# Mutating a helical minibinder against a Spirosoma receiver protein

A phenylalanine on a helix, flanked by leucines and a cluster of aspartates, marks the site considered here on a response regulator receiver protein from Spirosoma. None of the binders has been made or tested; all structures and binding effects are predictions.

Target sequence: MTSSPTVWVVDDDADDQFLLELAFQRIHPPIGIKQLYDGDELLPHLEKATSLPKLILLDLNMVRQNGFDTLRALREAAEYAHLPVIILTTSSAETDRTQSQQLKADGFLTKPLTNDDTVSMLQLLAHEWL

Starting minibinder, 64 residues: SDPPLAAILRVQIYEVKKIIATLRAEVIRLLGAGDERGADIVRNQMFKQTHIAHQLQKRLREAL

Backbone model:
């Protein structure tokens, strides 16, 4: 029997997605991830999913649909409004943190500068949310 | 047409993305060769370049 704790990562930067995927391979126990490459992909993929993610990592700066608009849309969709969302972004601006809180993000994290710090961050997120 | 600063920033972003692509390929090569320490060093260099690219992209958004 498998209950798949699934993290979905929404970020349009392929290099950040590559580095994050490598960091996920180092956490224990292993976690399956799904990577989406812009905010406008989130709701359509949730509608087709056979199981919902336990955690969404959401970037803010995306070209087609930014993270604030994506989070707003998610919170307005009744079936998915409860899903945990952690903003994971390059921004450390207090205005971005405040706006994320107003839109009911469950957390706000600035992307770490090293792989080891990224692995440590992911391990803590897994402990808290998975 | 772009403002002059935006045109400069686009060139700088392009150059950093070329460096990142080289570093990504080297990470893949080193991992495939079993050189985990070498891959970690290059991966951290890649992290640094991605943050530079992000700062340039932020400046570009502000200039547009």
């Amino acid at each position: 029997m498998t209950s798949s704790p699934t993290v979905w990562v929404v970020d349009d930067d392929a290099d950040d997605q590559f580095l994050l995927e490598l960091a996920f391979q180092r956490i224990h126990p292993p976690i399956g991830i799904k990577q989406l490459y812009d905010g406008d992909e989130l709701l359509p993929h949730l509608e087709k999913a056979t199981s919902l993610p336990k955690l969404i990592l959401l970037d803010l700066n995306m070209v087609r649909q930014n993270g604030f608009d994506t989070l707003r849309a998610l919170r307005e969709a009744a079936e998915y409004a409860h899903l945990p969302v952690i903003i994971l972004t390059t921004s450390s601006a207090e205005t971005d943190r405040t706006q994320s809180q107003q839109l009911k993000a469950d957390g706000f994290l600035t992307k770490p500068l090293t792989n080891d710090d990224t692995v440590s961050m992911l391990q803590l997120l897994a402990h808290e949310w998975l | 047409s772009d403002p002059p600063l935006a045109a400069i920033l686009r060139v700088q972003i392009y150059e950093v993305k070329k460096i990142i692509a080289t570093l990504r390929a080297e990470v893949i090569r080193l991992l495939g060769a079993g050189d985990e320490r070498g891959a970690d060093i290059v991966r951290n260099q890649m992290f640094k370049q991605t943050h530079i690219a992000h700062q340039l992209q932020k400046r570009l958004r502000e200039a547009l």

The binder's first helix meets target Asp13, Asp15, Phe18 and Leu22. Its second also reaches target Asp16, Leu19 and the stretch from Leu113 to Asn115. Each variant is built from, and compared with, the best design so far, called the working design. Mutations always refer to the binder.

## 1. D40S, N44S, M46Y

For D40S, N44S and M46Y, the predicted effect on binding is unfavorable. Binder Tyr46 keeps methionine's packing partners and adds a hydrogen bond to target Asp15. However, neither serine holds a contact, the bond from position 44 to the target's Asn115 backbone disappears, and packing elsewhere on target Phe18, Leu19 and Leu22 is lost. The starting design is retained.

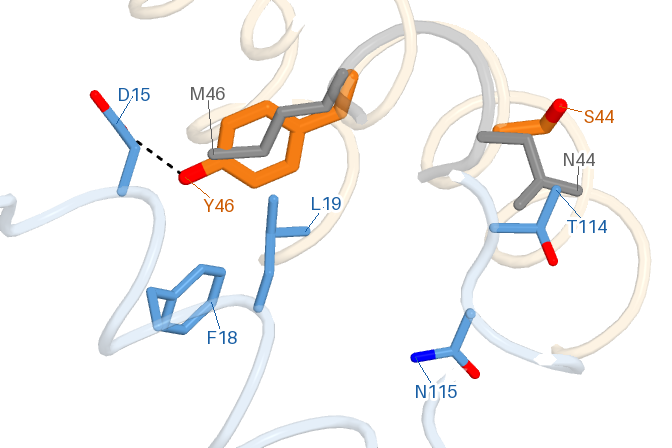
M46Y and N44S near target Asp15, Phe18, Leu19 and Asn115, with old side chains gray, new ones orange and target residues blue. Only one of the repeated predictions is pictured each time, with dashes for its possible hydrogen bonds; the text goes by what most predictions agree on, which may be fewer bonds.

## 2. D2N, F47I, T50V

Relative to the working design, D2N, F47I and T50V give a better predicted binder, and all three are carried forward. Binder Ile47 keeps phenylalanine's contacts with target Leu19 and Leu113 through Asn115, giving up Thr118. Position 50 still only grazes the target, and position 2 remains uninvolved. A compact side chain may fit position 47 better, but no mutation can be credited individually.

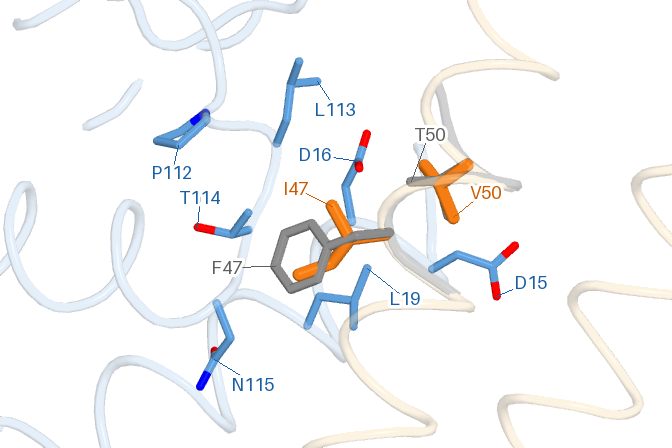
F47I and T50V near target Asp15, Asp16, Leu19 and Leu113.

## 3. R24Y

The binder with R24Y is expected to bind far less avidly than the working design. Tyrosine still lies against target Phe18 but loses arginine's salt bridge to target Asp15, and binder Lys17 loses its own bridge to that residue. This acidic patch appears to need positive partners.

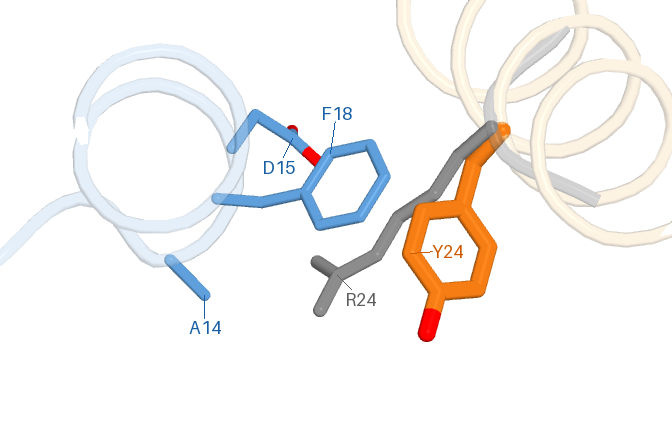
R24Y beside target Ala14, Asp15 and Phe18.

## 4. D40N

In this model, D40N appears to leave binding no better or worse, and it is not adopted. A salt bridge to target Arg26 gives way to a hydrogen bond with target Asn115, plausibly an even exchange.

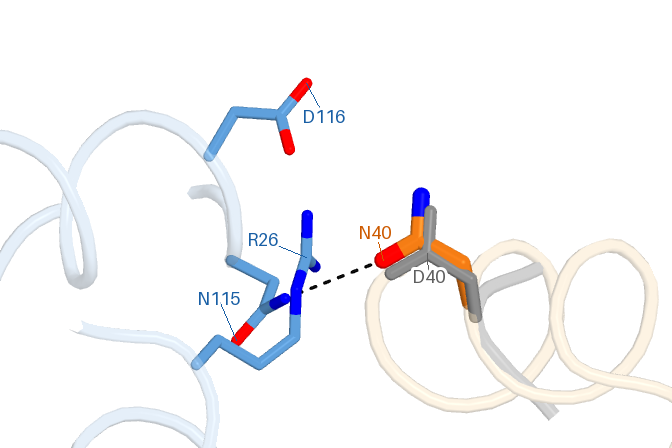
D40N beside target Arg26, Asn115 and Asp116.

## 5. D40E

For D40E, the computed binding verdict is neutral, so aspartate stays. The longer glutamate keeps the bridge to target Arg26 and both touches and hydrogen-bonds to Asn115. It also approaches target Asp116, whose like charge may cancel the gain.

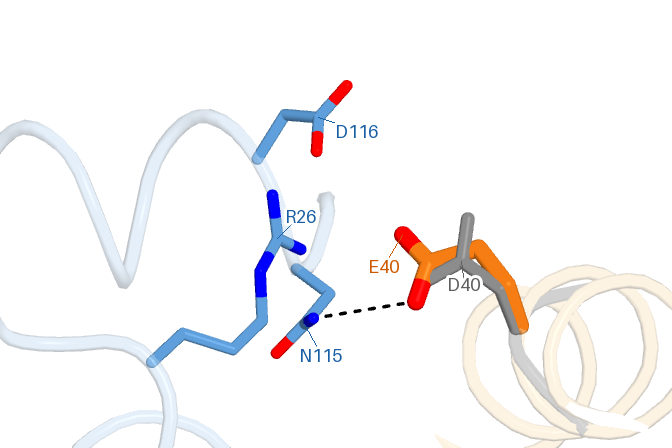
D40E beside target Arg26, Asn115 and Asp116.

## 6. R43I

R43I makes a better predicted binder and joins the working design. Arginine lies against target Leu19, Leu22 and Asn115, with its charge close to target Arg26. Isoleucine retains the Leu22 and Asn115 contacts. Relief of repulsion, with a compact nonpolar group beside the leucine, probably outweighs the lost contact.

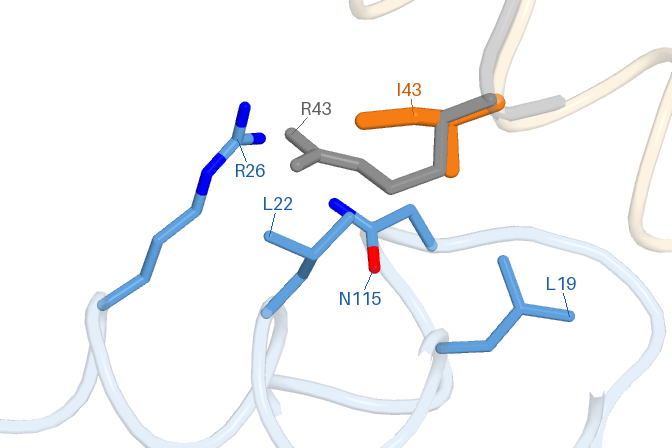
R43I among target Leu19, Leu22, Arg26 and Asn115.

## 7. V27F, I43Y, I47L

With V27F, I43Y and I47L, the binder is expected to bind far less avidly. Binder Phe27 gains target Leu22, and binder Tyr43 hydrogen-bonds to the target's Leu19 backbone. Yet binder positions 28, 31, 46 and 47 lose target Phe18, Leu22, Asp15 and Asn115, respectively. The added rings may prop the surfaces apart.

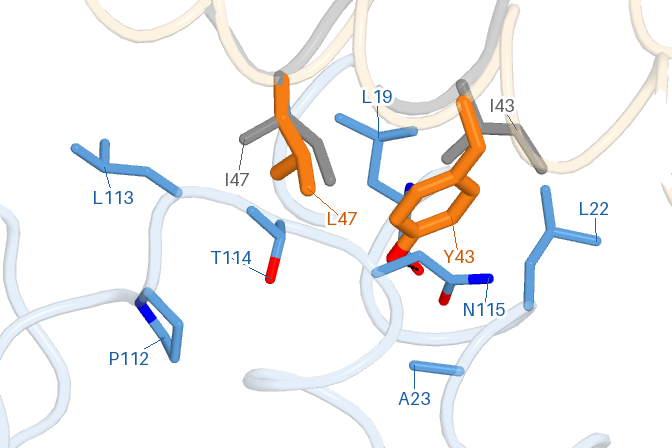
I47L and I43Y near target Leu19, Leu22, Leu113 and Asn115.

## 8. K17F, V27T, N44F

As modelled, K17F, V27T and N44F leave the binder much worse at binding. Position 17 loses its salt bridges to target Asp13 and Asp15, while position 44 trades its bond to the target's Asn115 backbone for packing against Thr114. Binder Thr27 still meets target Phe18. The lost polar links are a likely cause.

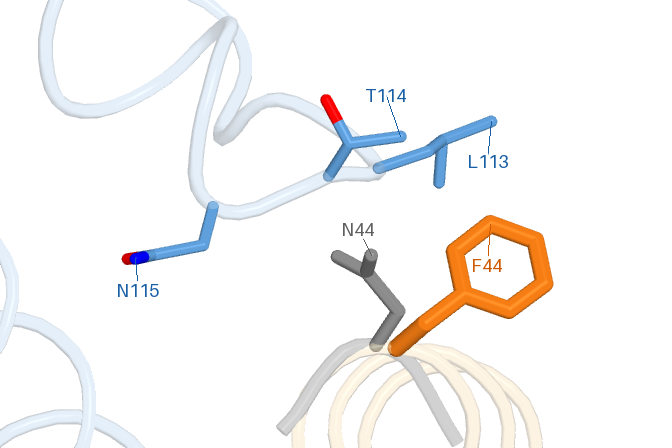
N44F beside target Leu113, Thr114 and Asn115.

## 9. I28T

The predicted binding verdict on I28T is neutral, and isoleucine stays. Threonine only brushes target Phe18, where isoleucine rests against it, suggesting that this particular contact contributes little.

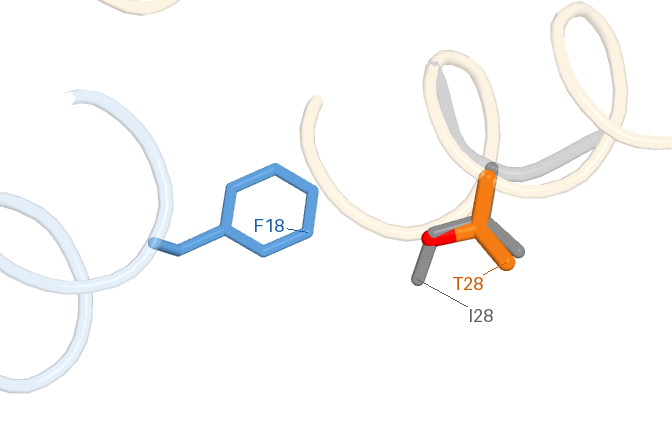
I28T beside target Phe18.

## 10. V50Y

Relative to the working design, V50Y makes a poorer predicted binder. Valine, by now in contact with target Leu19, yields to a ring that reaches target Asp13, Asp16, Thr90 and Lys111, hydrogen-bonding to the last. Binder His51 also gains contacts, but binder His54 loses its hydrogen bond to target Asp16. That loss, or crowding of charged groups, may outweigh the additions.

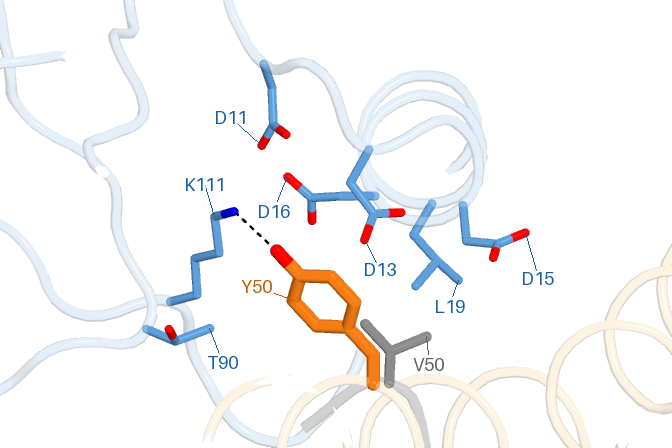
V50Y among target Asp13, Asp16, Leu19, Thr90 and Lys111.

## 11. I20Y, N44H, H54R

The variant with I20Y, N44H and H54R is expected to bind far less avidly. In the working design, these positions touch target Asp15, bond to the Asn115 backbone and bond to Asp16, respectively. The variant cannot be placed reliably on the target, so its contacts offer no explanation.

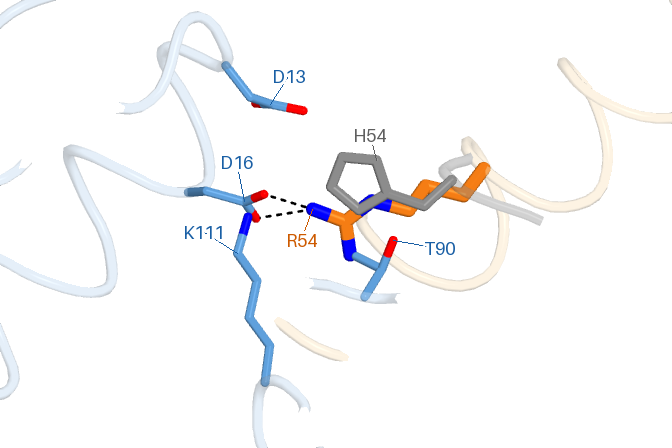
H54R with target Asp13, Asp16, Thr90 and Lys111.

## 12. R61L

In this model, R61L leaves binding about the same and is set aside. Arginine touches and hydrogen-bonds to target Asn61, whereas leucine makes no lasting contact. This loop interaction seems dispensable.

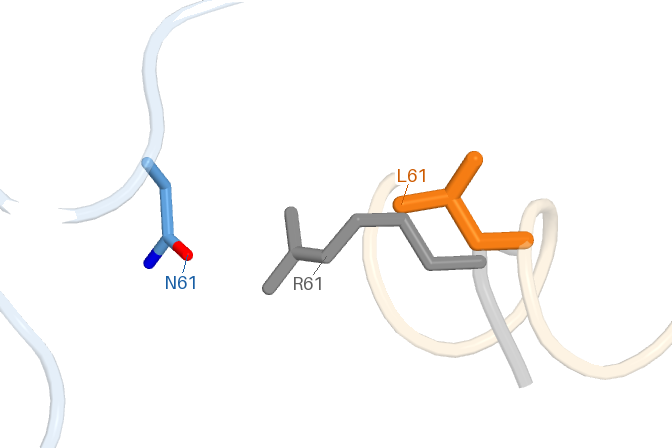
R61L near target Asn61.

## 13. K48I

For K48I, the computed effect on binding is neutral, so lysine stays. Lysine does not engage the target consistently, and isoleucine merely skims target Leu113, probably too lightly to matter.

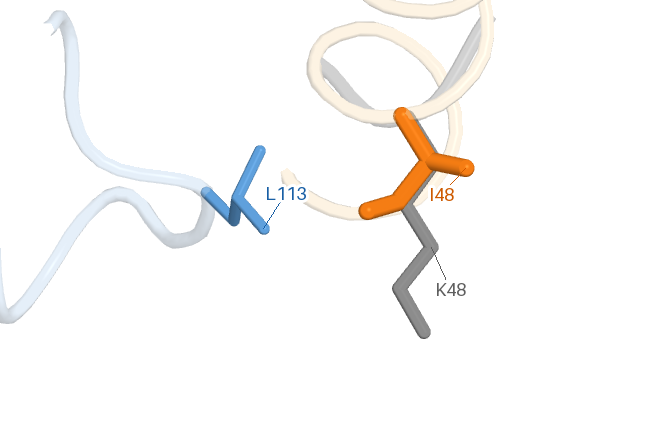
K48I near target Leu113.

## 14. K17N, M46H, I47V

Together, K17N, M46H and I47V make a far poorer predicted binder. Position 17 again loses its bridges to target Asp13 and Asp15, and the shorter binder Val47 no longer reaches target Leu113 or Asn115. Binder His46 keeps methionine's partners and hydrogen-bonds to target Asp15, but this and gains elsewhere apparently fail to compensate.

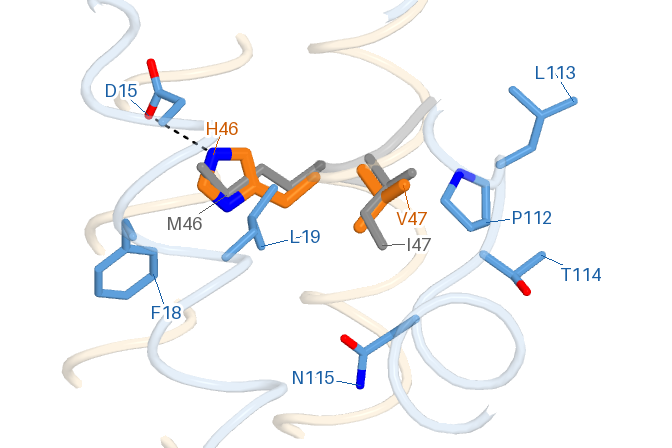
I47V and M46H near target Asp15, Phe18, Leu19 and Leu113.

## 15. H51Y

The binder with H51Y is expected to bind about as avidly as the working design, which is retained. Both rings rest against target Leu113, and tyrosine finds no additional partner.

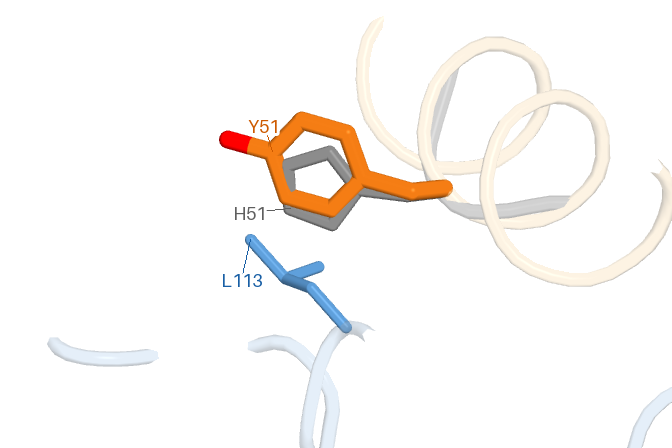
H51Y beside target Leu113.

## 16. I47Y, H51V, H54E

As modelled, I47Y, H51V and H54E leave the binder worse at binding. Binder Tyr47 keeps isoleucine's partners and adds a hydrogen bond to target Thr118, while binder Val51 still meets target Leu113. Glutamate at 54 loses histidine's bond to target Asp16 and puts negative charge beside both Asp13 and Asp16. Repulsion is a plausible cause, though it is not tested alone.

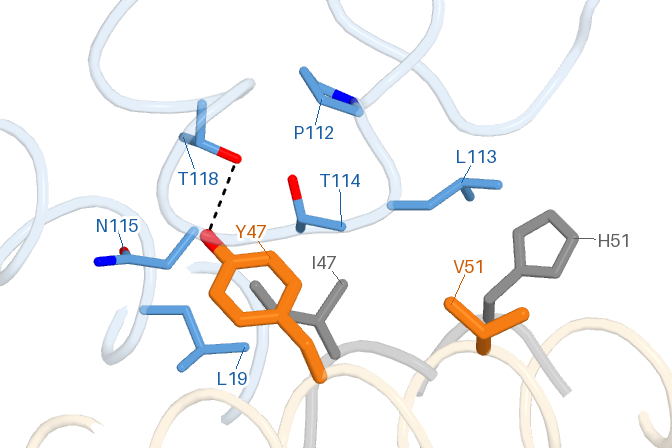
I47Y and H51V near target Leu19, Leu113, Asn115 and Thr118.

## 17. A21K, D40N, V42A

For A21K, D40N and V42A, the predicted binding verdict is neutral, and none is kept. Positions 21 and 42 have no stable target contact before or after. Position 40 repeats the exchange of target Arg26 for Asn115 seen in variant 4.

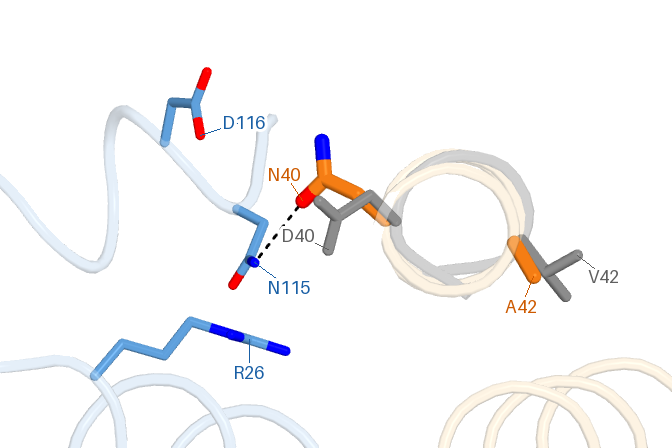
D40N and V42A with target Arg26, Asn115 and Asp116.

## The resulting design and what the target favors

The best design overall carries D2N, R43I, F47I and T50V. It is predicted to bind far better than the start, and its interface is modelled with confidence.

Final sequence: SNPPLAAILRVQIYEVKKIIATLRAEVIRLLGAGDERGADIVINQMIKQVHIAHQLQKRLREAL

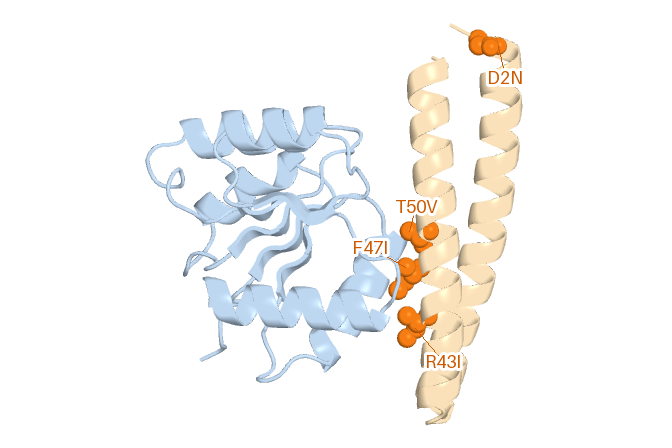
The final complex, with the target pale blue, the binder pale orange and side chains that differ from the start as orange spheres.

The predictions favor positive side chains at binder positions 17 and 24, facing the target's Asp13 and Asp15 patch. They also favor histidine at 54, bonded to target Asp16, and asparagine at 44, bonded to the target's Asn115 backbone. Of these four positions, only 24 is tested alone.

Across target Phe18, Leu19, Leu22 and Leu113, the preferred binder residues are nonpolar and modest in size: Val27, Ile43, Met46, Ile47 and Val50, with direct evidence at 43 and 50. Positions 28, 40, 48, 51 and 61 tolerate the single mutations tried.

The predictions argue against placing like charges beside target Arg26 or the aspartate cluster, and against adding bulky rings that gain new contacts at the expense of existing ones.